The binder covers a mostly helical surface of TrbM, a protein from Paracoccaceae, where nonpolar side chains lie among charged ones and a short proline-containing loop runs along one edge.

Target sequence: MKYLYLATAVLALSPAAADAGAIESACQRAGKPVSRALCSCIQSVADRTLSRSDQKLAAKLLRDPDKADEIRASRRNSHKAFWERYRAFGSRAEQTCS

The starting design is a 71-residue minibinder: GEVVRFSPEDARSREGQRRILRELRRLVAAVPDVEEDNRLAFRIRWVLQNPGERDAEVAVALIAELQRRLA

The predicted pose of the binder on its target:
Amino acid sequence: MKYLYLATAVLALSPAAADAGAIESACQRAGKPVSRALCSCIQSVADRTLSRSDQKLAAKLLRDPDKADEIRASRRNSHKAFWERYRAFGSRAEQTCS
Amino acid sequence: GEVVRFSPEDARSREGQRRILRELRRLVAAVPDVEEDNRLAFRIRWVLQNPGERDAEVAVALIAELQRRLA
Repeated sequence: MKYLYLATAVLALSPAAADAGAIESACQRAGKPVSRALCSCIQSVADRTLSRSDQKLAAKLLRDPDKADEIRASRRNSHKAFWERYRAFGSRAEQTCS
Repeated sequence: GEVVRFSPEDARSREGQRRILRELRRLVAAVPDVEEDNRLAFRIRWVLQNPGERDAEVAVALIAELQRRLA
């Protein structure tokens, strides 16, 4: 029983780290006025609301406003759908992390 | 300091949007402790990264808030 619990706890403490913190990293890189604590909270919301691929694209948009404008204005259905999820993520993050 | 004001019509043009965002960045640099207010910091960051008329209108409201903090 103790061995199984310890092994389970180790696996639980080893999160799937691929792109973990991608949004947090982009947020911190952008600098003021956001704090490290705010960026961490925003990443937590992203983990609950965005797929891994959506988080990668969102992190890119946080670093590149021209890319954000391109996606927002795109006529592609996949970009339109992403933009809806991205804005919903932003609204959720504002409410959660404020 | 001088108070720069914007109208809703300013948010409807690309030039107006650029002027709004430039003033917002200037005020963020001038107002102390913005990062200690998570809601304000988040909203400023969001509008700086999200172009468009609606975000520019939010930016105008944020400028007014920051101006009040400098007064």

Every structure and effect described here comes from computer modelling, and none has been confirmed by experiment. Each variant is made from, and compared with, the best design so far, called the template. Edits always refer to binder residues.

Binder loop residue N50 grazes target W83 and Y86, while D55 forms a salt bridge with target R87. Is any binding benefit expected from N50D+D55E?

Prediction: None; the pair is a large liability. The variant cannot be placed reliably on the target. A new charge beside aromatic rings or a lengthened salt-bridge partner could be responsible, but the two effects cannot be separated.

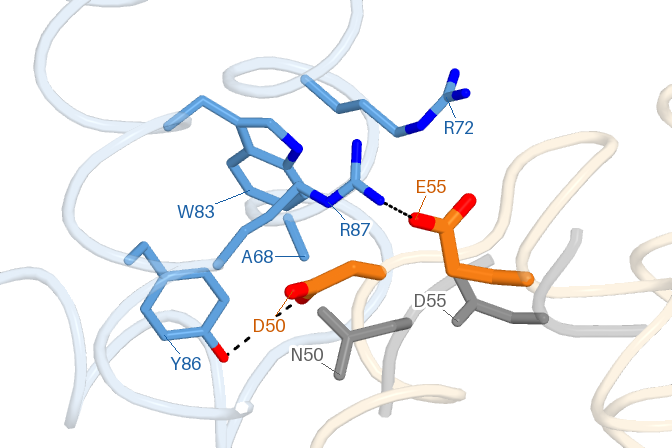
N50D+D55E near target W83, Y86 and R87, with old side chains gray, new ones orange and target residues blue. Only one of the repeated predictions is pictured each time, with dashes for its possible hydrogen bonds; a bond that most other predictions lack is treated as absent in the text.

Neither L21, in the binder's second helix, nor loop residue R54 has a steady target contact. Does L21R+R54E bring about stronger modelled binding than the template's?

Prediction: Yes, much stronger binding results, and this variant becomes the template. E54 lightly touches target R87, while R21 has no steady partner. Binder Q49 gains a hydrogen bond to the target's L62 backbone, and P51 trades one to R72 for packing against A68. A negative charge near R87 plausibly suits better than a positive one, though neither edit is tested alone.

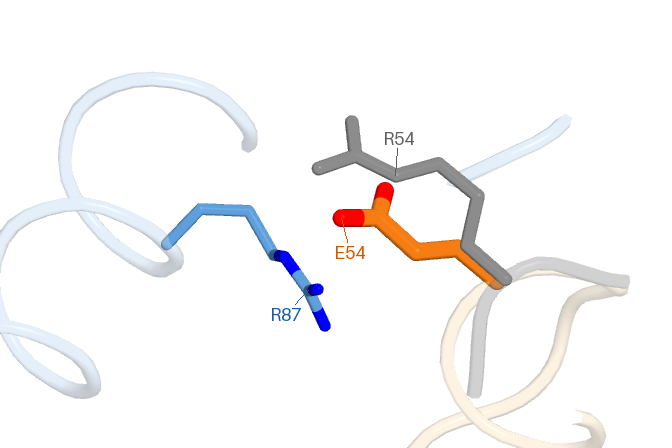
R54E beside target R87.

Binder R14, in the second helix, pairs with target D69 but lies near the like-charged R72. R45, in the third, rests on target A30 and V34 and hydrogen-bonds to the A30 and K32 backbone. Assuming R14D+R45I were built, would it be expected to outbind the template?

Prediction: Probably not; it would fall far short. D14 puts a negative charge near D69, and I45 keeps only the V34 contact. Repulsion and lost contacts may both contribute, and new backbone hydrogen bonds to K32 do not compensate.

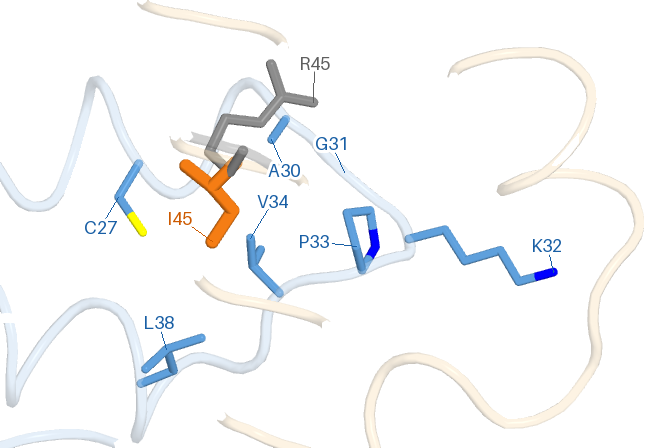
R45I among target residues including A30, K32 and V34.

F42, in the binder's third helix, lies against target I42, G90, A93 and E94, one turn from R45 and its contacts around target A30. Will F42H+R45E let the binder engage the target more strongly in the model?

Prediction: No, far less strongly. No dependable bound arrangement emerges. A polar ring and an acid seem ill suited to this largely nonpolar patch, although their shares of the damage are unknown.

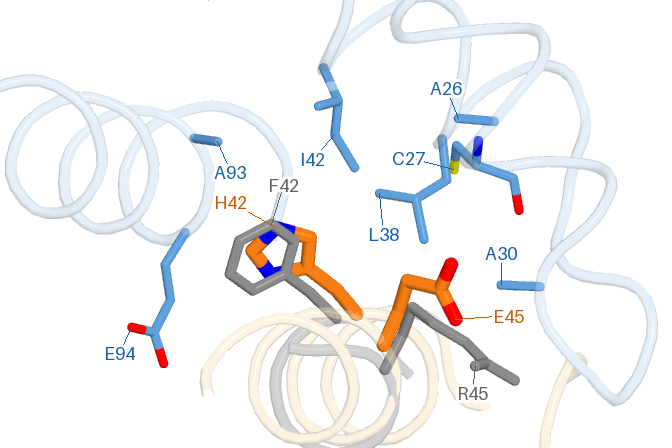
F42H+R45E near target A30, L38, I42, A93 and E94.

W46, also in the third helix, presses against target Y86, R87 and G90. Does W46L gain or lose predicted affinity?

Prediction: It loses a great deal, and the model no longer settles on a complex. Leucine is still hydrophobic, so the site probably needs the broad, flat tryptophan ring, which can lie close to a helix where glycine leaves room.

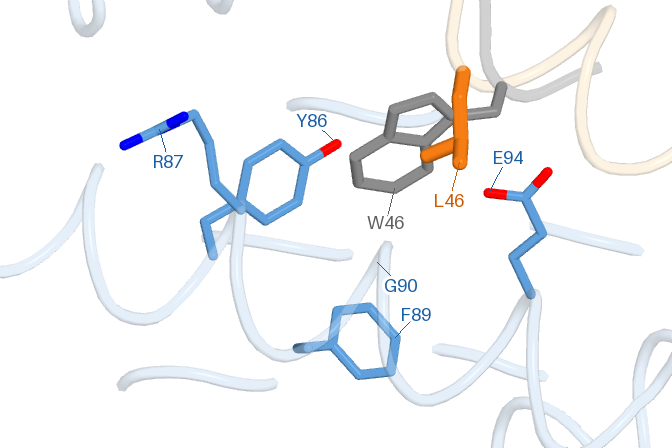
W46L facing target Y86, R87, F89 and G90.

Binder loop residue E35 brushes target P33, and I44 in the third helix packs against the same proline. Is any binding benefit expected from E35Q+I44L?

Prediction: None; this is a major liability. Q35 skims the target from K32 to S35, and L44 still meets P33. Binder R45 loses its hydrogen bond to A30, but other contacts with the target loop appear, so the contacts do not explain so large a drop.

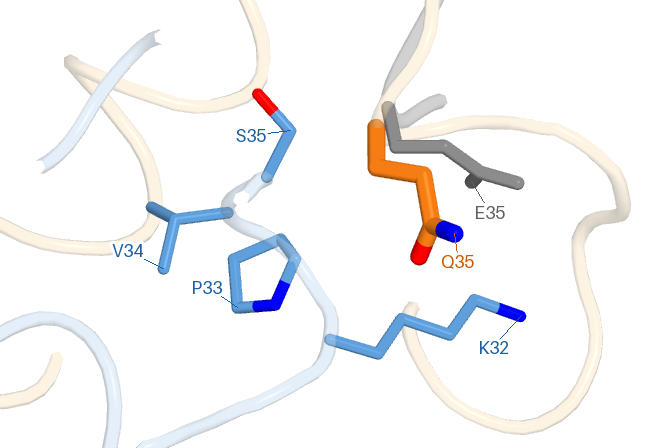
E35Q alongside target K32, P33, V34 and S35.

In the binder's third helix, R39 touches the target's terminal S98 and A41 sits against target P33. Does R39E+A41V bring about stronger modelled binding?

Prediction: No, binding weakens sharply, and the binder's placement becomes uncertain. Glutamate may be repelled near target E94 and the chain end, or valine may crowd P33. Either could be enough.

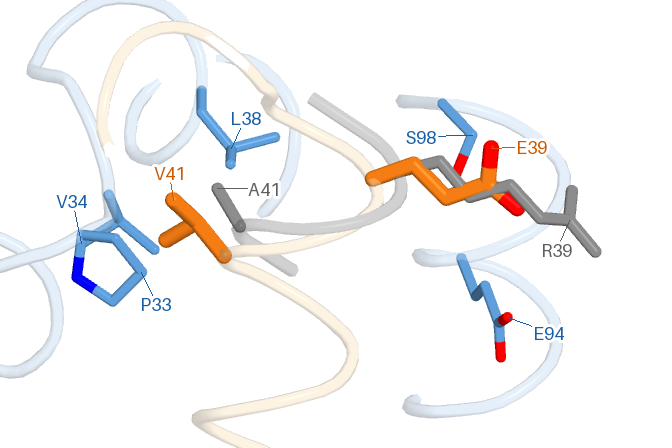
R39E+A41V, laid onto the earlier design's pose, near target P33, V34, E94 and S98.

Binder R45 lies across target A30 and V34 and donates hydrogen bonds to the nearby backbone. Assuming R45F were built, would it be expected to outbind the template?

Prediction: Most likely, yes, and it becomes the template. F45 gives up those hydrogen bonds but contacts target C27 and L62 as well as A30 and V34. Binder W46 shifts from target R87 toward F89, and Q49 loses its hydrogen bond to L62. The ring probably fills a nonpolar hollow that the shorter isoleucine, tried earlier with R14D, does not span.

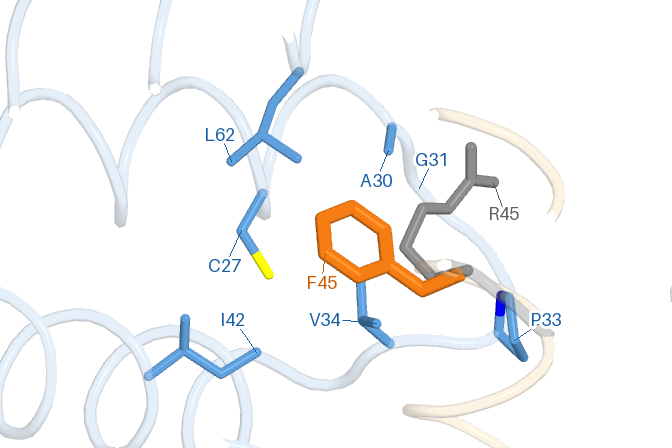
R45F among target C27, A30, V34, I42 and L62.

V28, in the binder's second helix, leans on target K32 and P33, and N38, in the third, touches target S98. Will V28I+N38G let the binder engage the target more strongly in the model?

Prediction: No, about as strongly, so the template stays. Residue 28 exchanges its packing for a backbone hydrogen bond to K32, and G38 only grazes S98. Gains and losses elsewhere seem to cancel out.

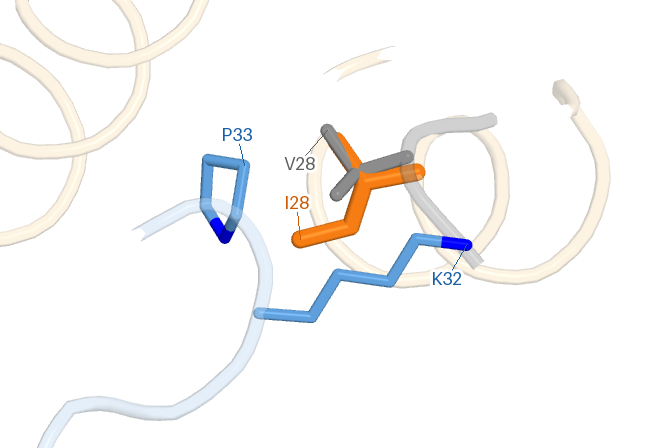
V28I next to target K32 and P33.

The ring of binder F42 spans target I42, G90, A93 and E94. Does F42A gain or lose predicted affinity?

Prediction: It loses heavily. A42 reaches only target L38, and binder W46 moves toward target I42 and L62, leaving Y86. This single edit suggests that F42 both fills the space between target helices and holds its neighbors in position, which would also fit the earlier result with histidine.

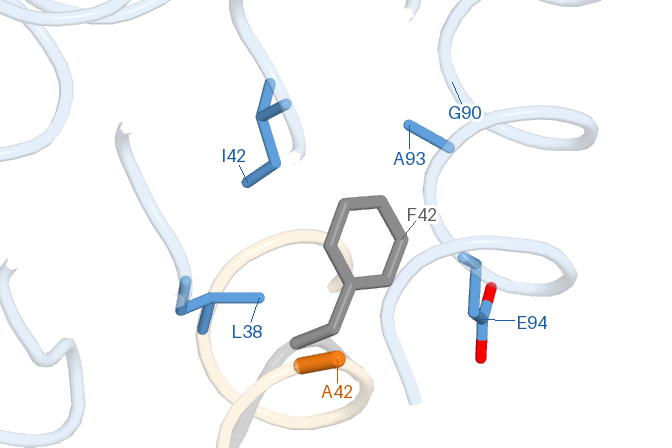
F42A opposite target L38, I42, G90, A93 and E94.

Q49, late in the binder's third helix, rests against target L62. Is any binding benefit expected from Q49W?

Prediction: None; it is a serious liability. W49 keeps L62 and adds target A30, but binder F42 loses target G90 and R43 loses its packing on E94. The bulky ring may lever the helix away from more valuable contacts.

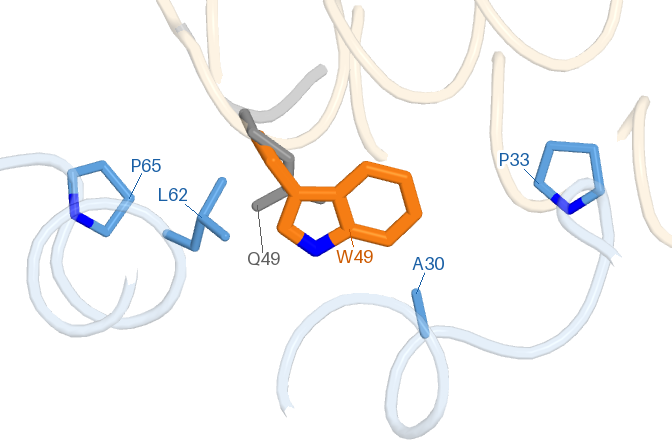
Q49W near target A30, P33, L62 and P65.

In the current template, binder W46 covers target Y86, F89 and G90. Does W46S bring about stronger modelled binding?

Prediction: No, binding weakens greatly. Serine makes no lasting contact, and binder N38, F42 and R43 each lose some packing. Taken with the leucine result, this points to a need for a large aromatic surface here.

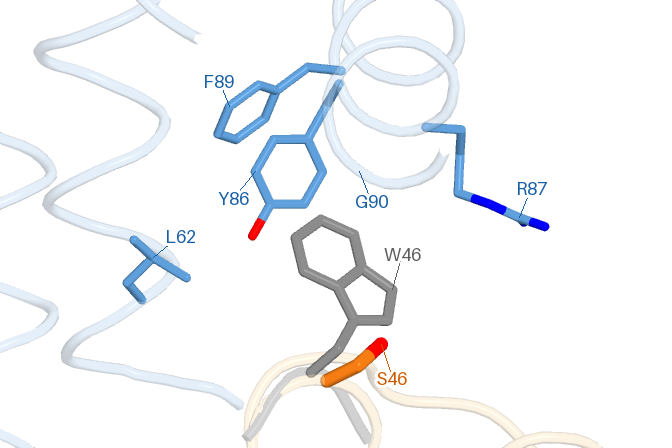
W46S across from target Y86, F89 and G90.

Binder loop residue E36 has no steady partner, while R43, in the third helix, packs against target E94 and forms a salt bridge with it. Assuming E36L+R43K were built, would it be expected to outbind the template?

Prediction: Probably not; they would be even, and the template is unchanged. K43 preserves both interactions with E94, suggesting that either positive side chain can serve. L36 reaches target K32 and P33, but binder V34 loses P33, perhaps offsetting the gain.

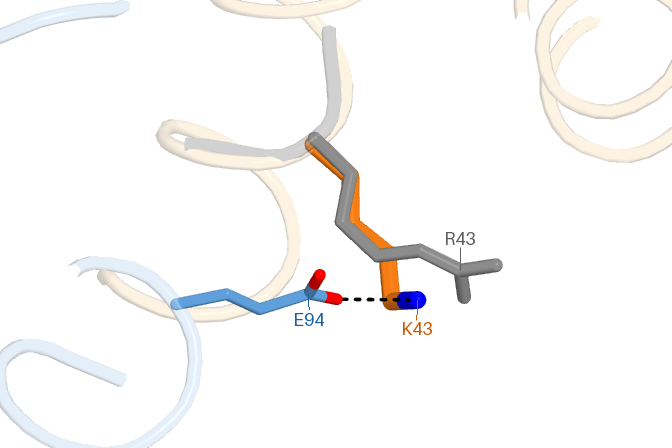
R43K beside target E94.

P51, in the loop after the binder's third helix, sits on target A68 and D69. Will P51T let the binder engage the target more strongly in the model?

Prediction: Yes, more strongly, and this variant takes over as the template. T51 itself has no consistent target contact. Instead, the binder's second helix engages: R14 pairs with target D66, Q17 hydrogen-bonds to D69 and R21 packs against P65. Removing the rigid proline may let the binder settle closer on this side.

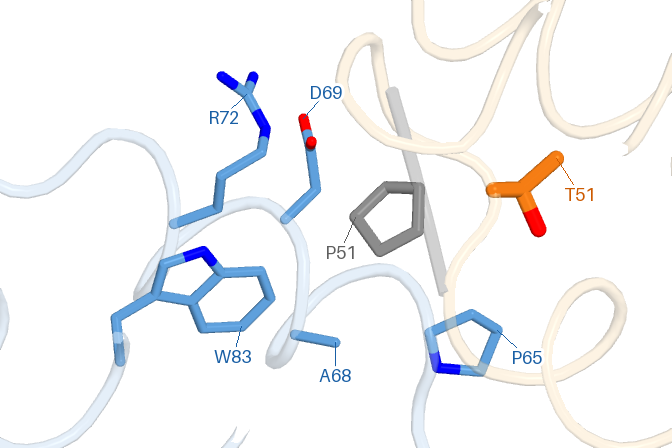
P51T near target P65, A68, D69 and R72.

Binder E54 now packs against target R72 and W83, hydrogen-bonds to W83 and forms a salt bridge with R87. Does E54S gain or lose predicted affinity?

Prediction: It loses substantially. S54 manages only a hydrogen bond to R87, and the links from binder E53 to target R72 and from Q17 to D69 disappear. Glutamate's reach and negative charge both appear to matter between these arginines, consistent with the earlier gain from the variant that replaced R54.

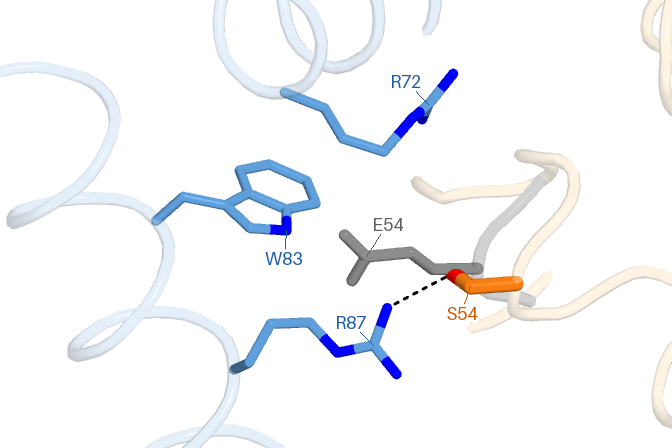
E54S among target R72, W83 and R87.

Binder N50 packs against target Y86 and hydrogen-bonds to it. Is any binding benefit expected from N50L?

Prediction: None; the cost is large. L50 retains the packing but cannot make the side-chain hydrogen bond, and the polar links of binder Q17, R21 and E53 to target D69, D66 and R72 are lost. A neutral amide seems to suit this spot, as aspartate also fared badly, albeit alongside D55E.

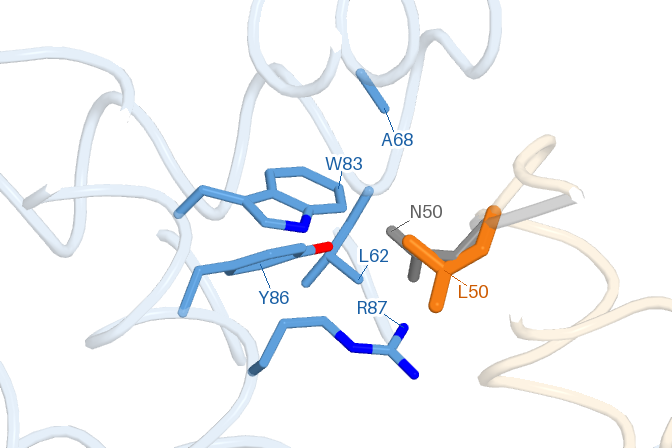
N50L near target W83, Y86 and R87.

The best design overall carries L21R+R45F+P51T+R54E. It is predicted to bind far better than the start, with a confidently modelled interface.

Final sequence: GEVVRFSPEDARSREGQRRIRRELRRLVAAVPDVEEDNRLAFRIFWVLQNTGEEDAEVAVALIAELQRRLA

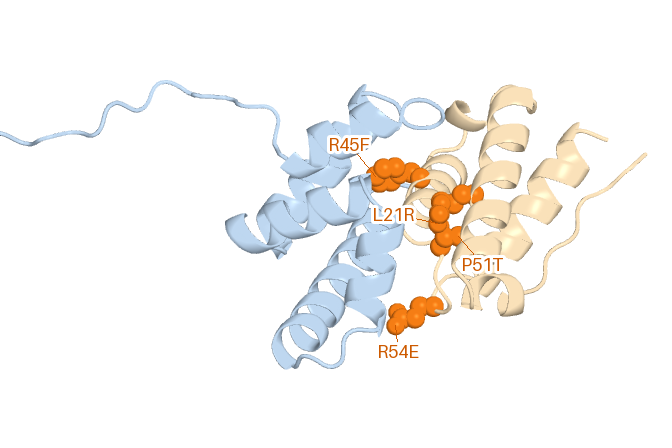
The final complex, with the target pale blue, the binder pale orange and side chains that differ from the start as orange spheres.

The predictions favor a binder whose third helix presents an aromatic core: F42 against target I42, G90 and A93; F45 against C27, A30, V34, I42 and L62; and W46 against Y86, F89 and G90. Beside it, binder V28, A41 and I44 surround target P33.

Around that core, they favor matched polar side chains. These include a positive residue at binder position 43 for target E94, asparagine at 50 for Y86, and acids at 53 to 55, especially E54, for R72 and R87. Binder R14, Q17 and R21 meet the target's acidic D66 and D69, and threonine is preferred to proline at binder position 51.

The modelled results argue against shrinking F42 or W46, putting a bulky ring at 49, or stripping the polar groups of N50 and E54. Acids at binder positions 14, 39, 45 and 50 also look unfavorable, though each is tested only alongside another edit.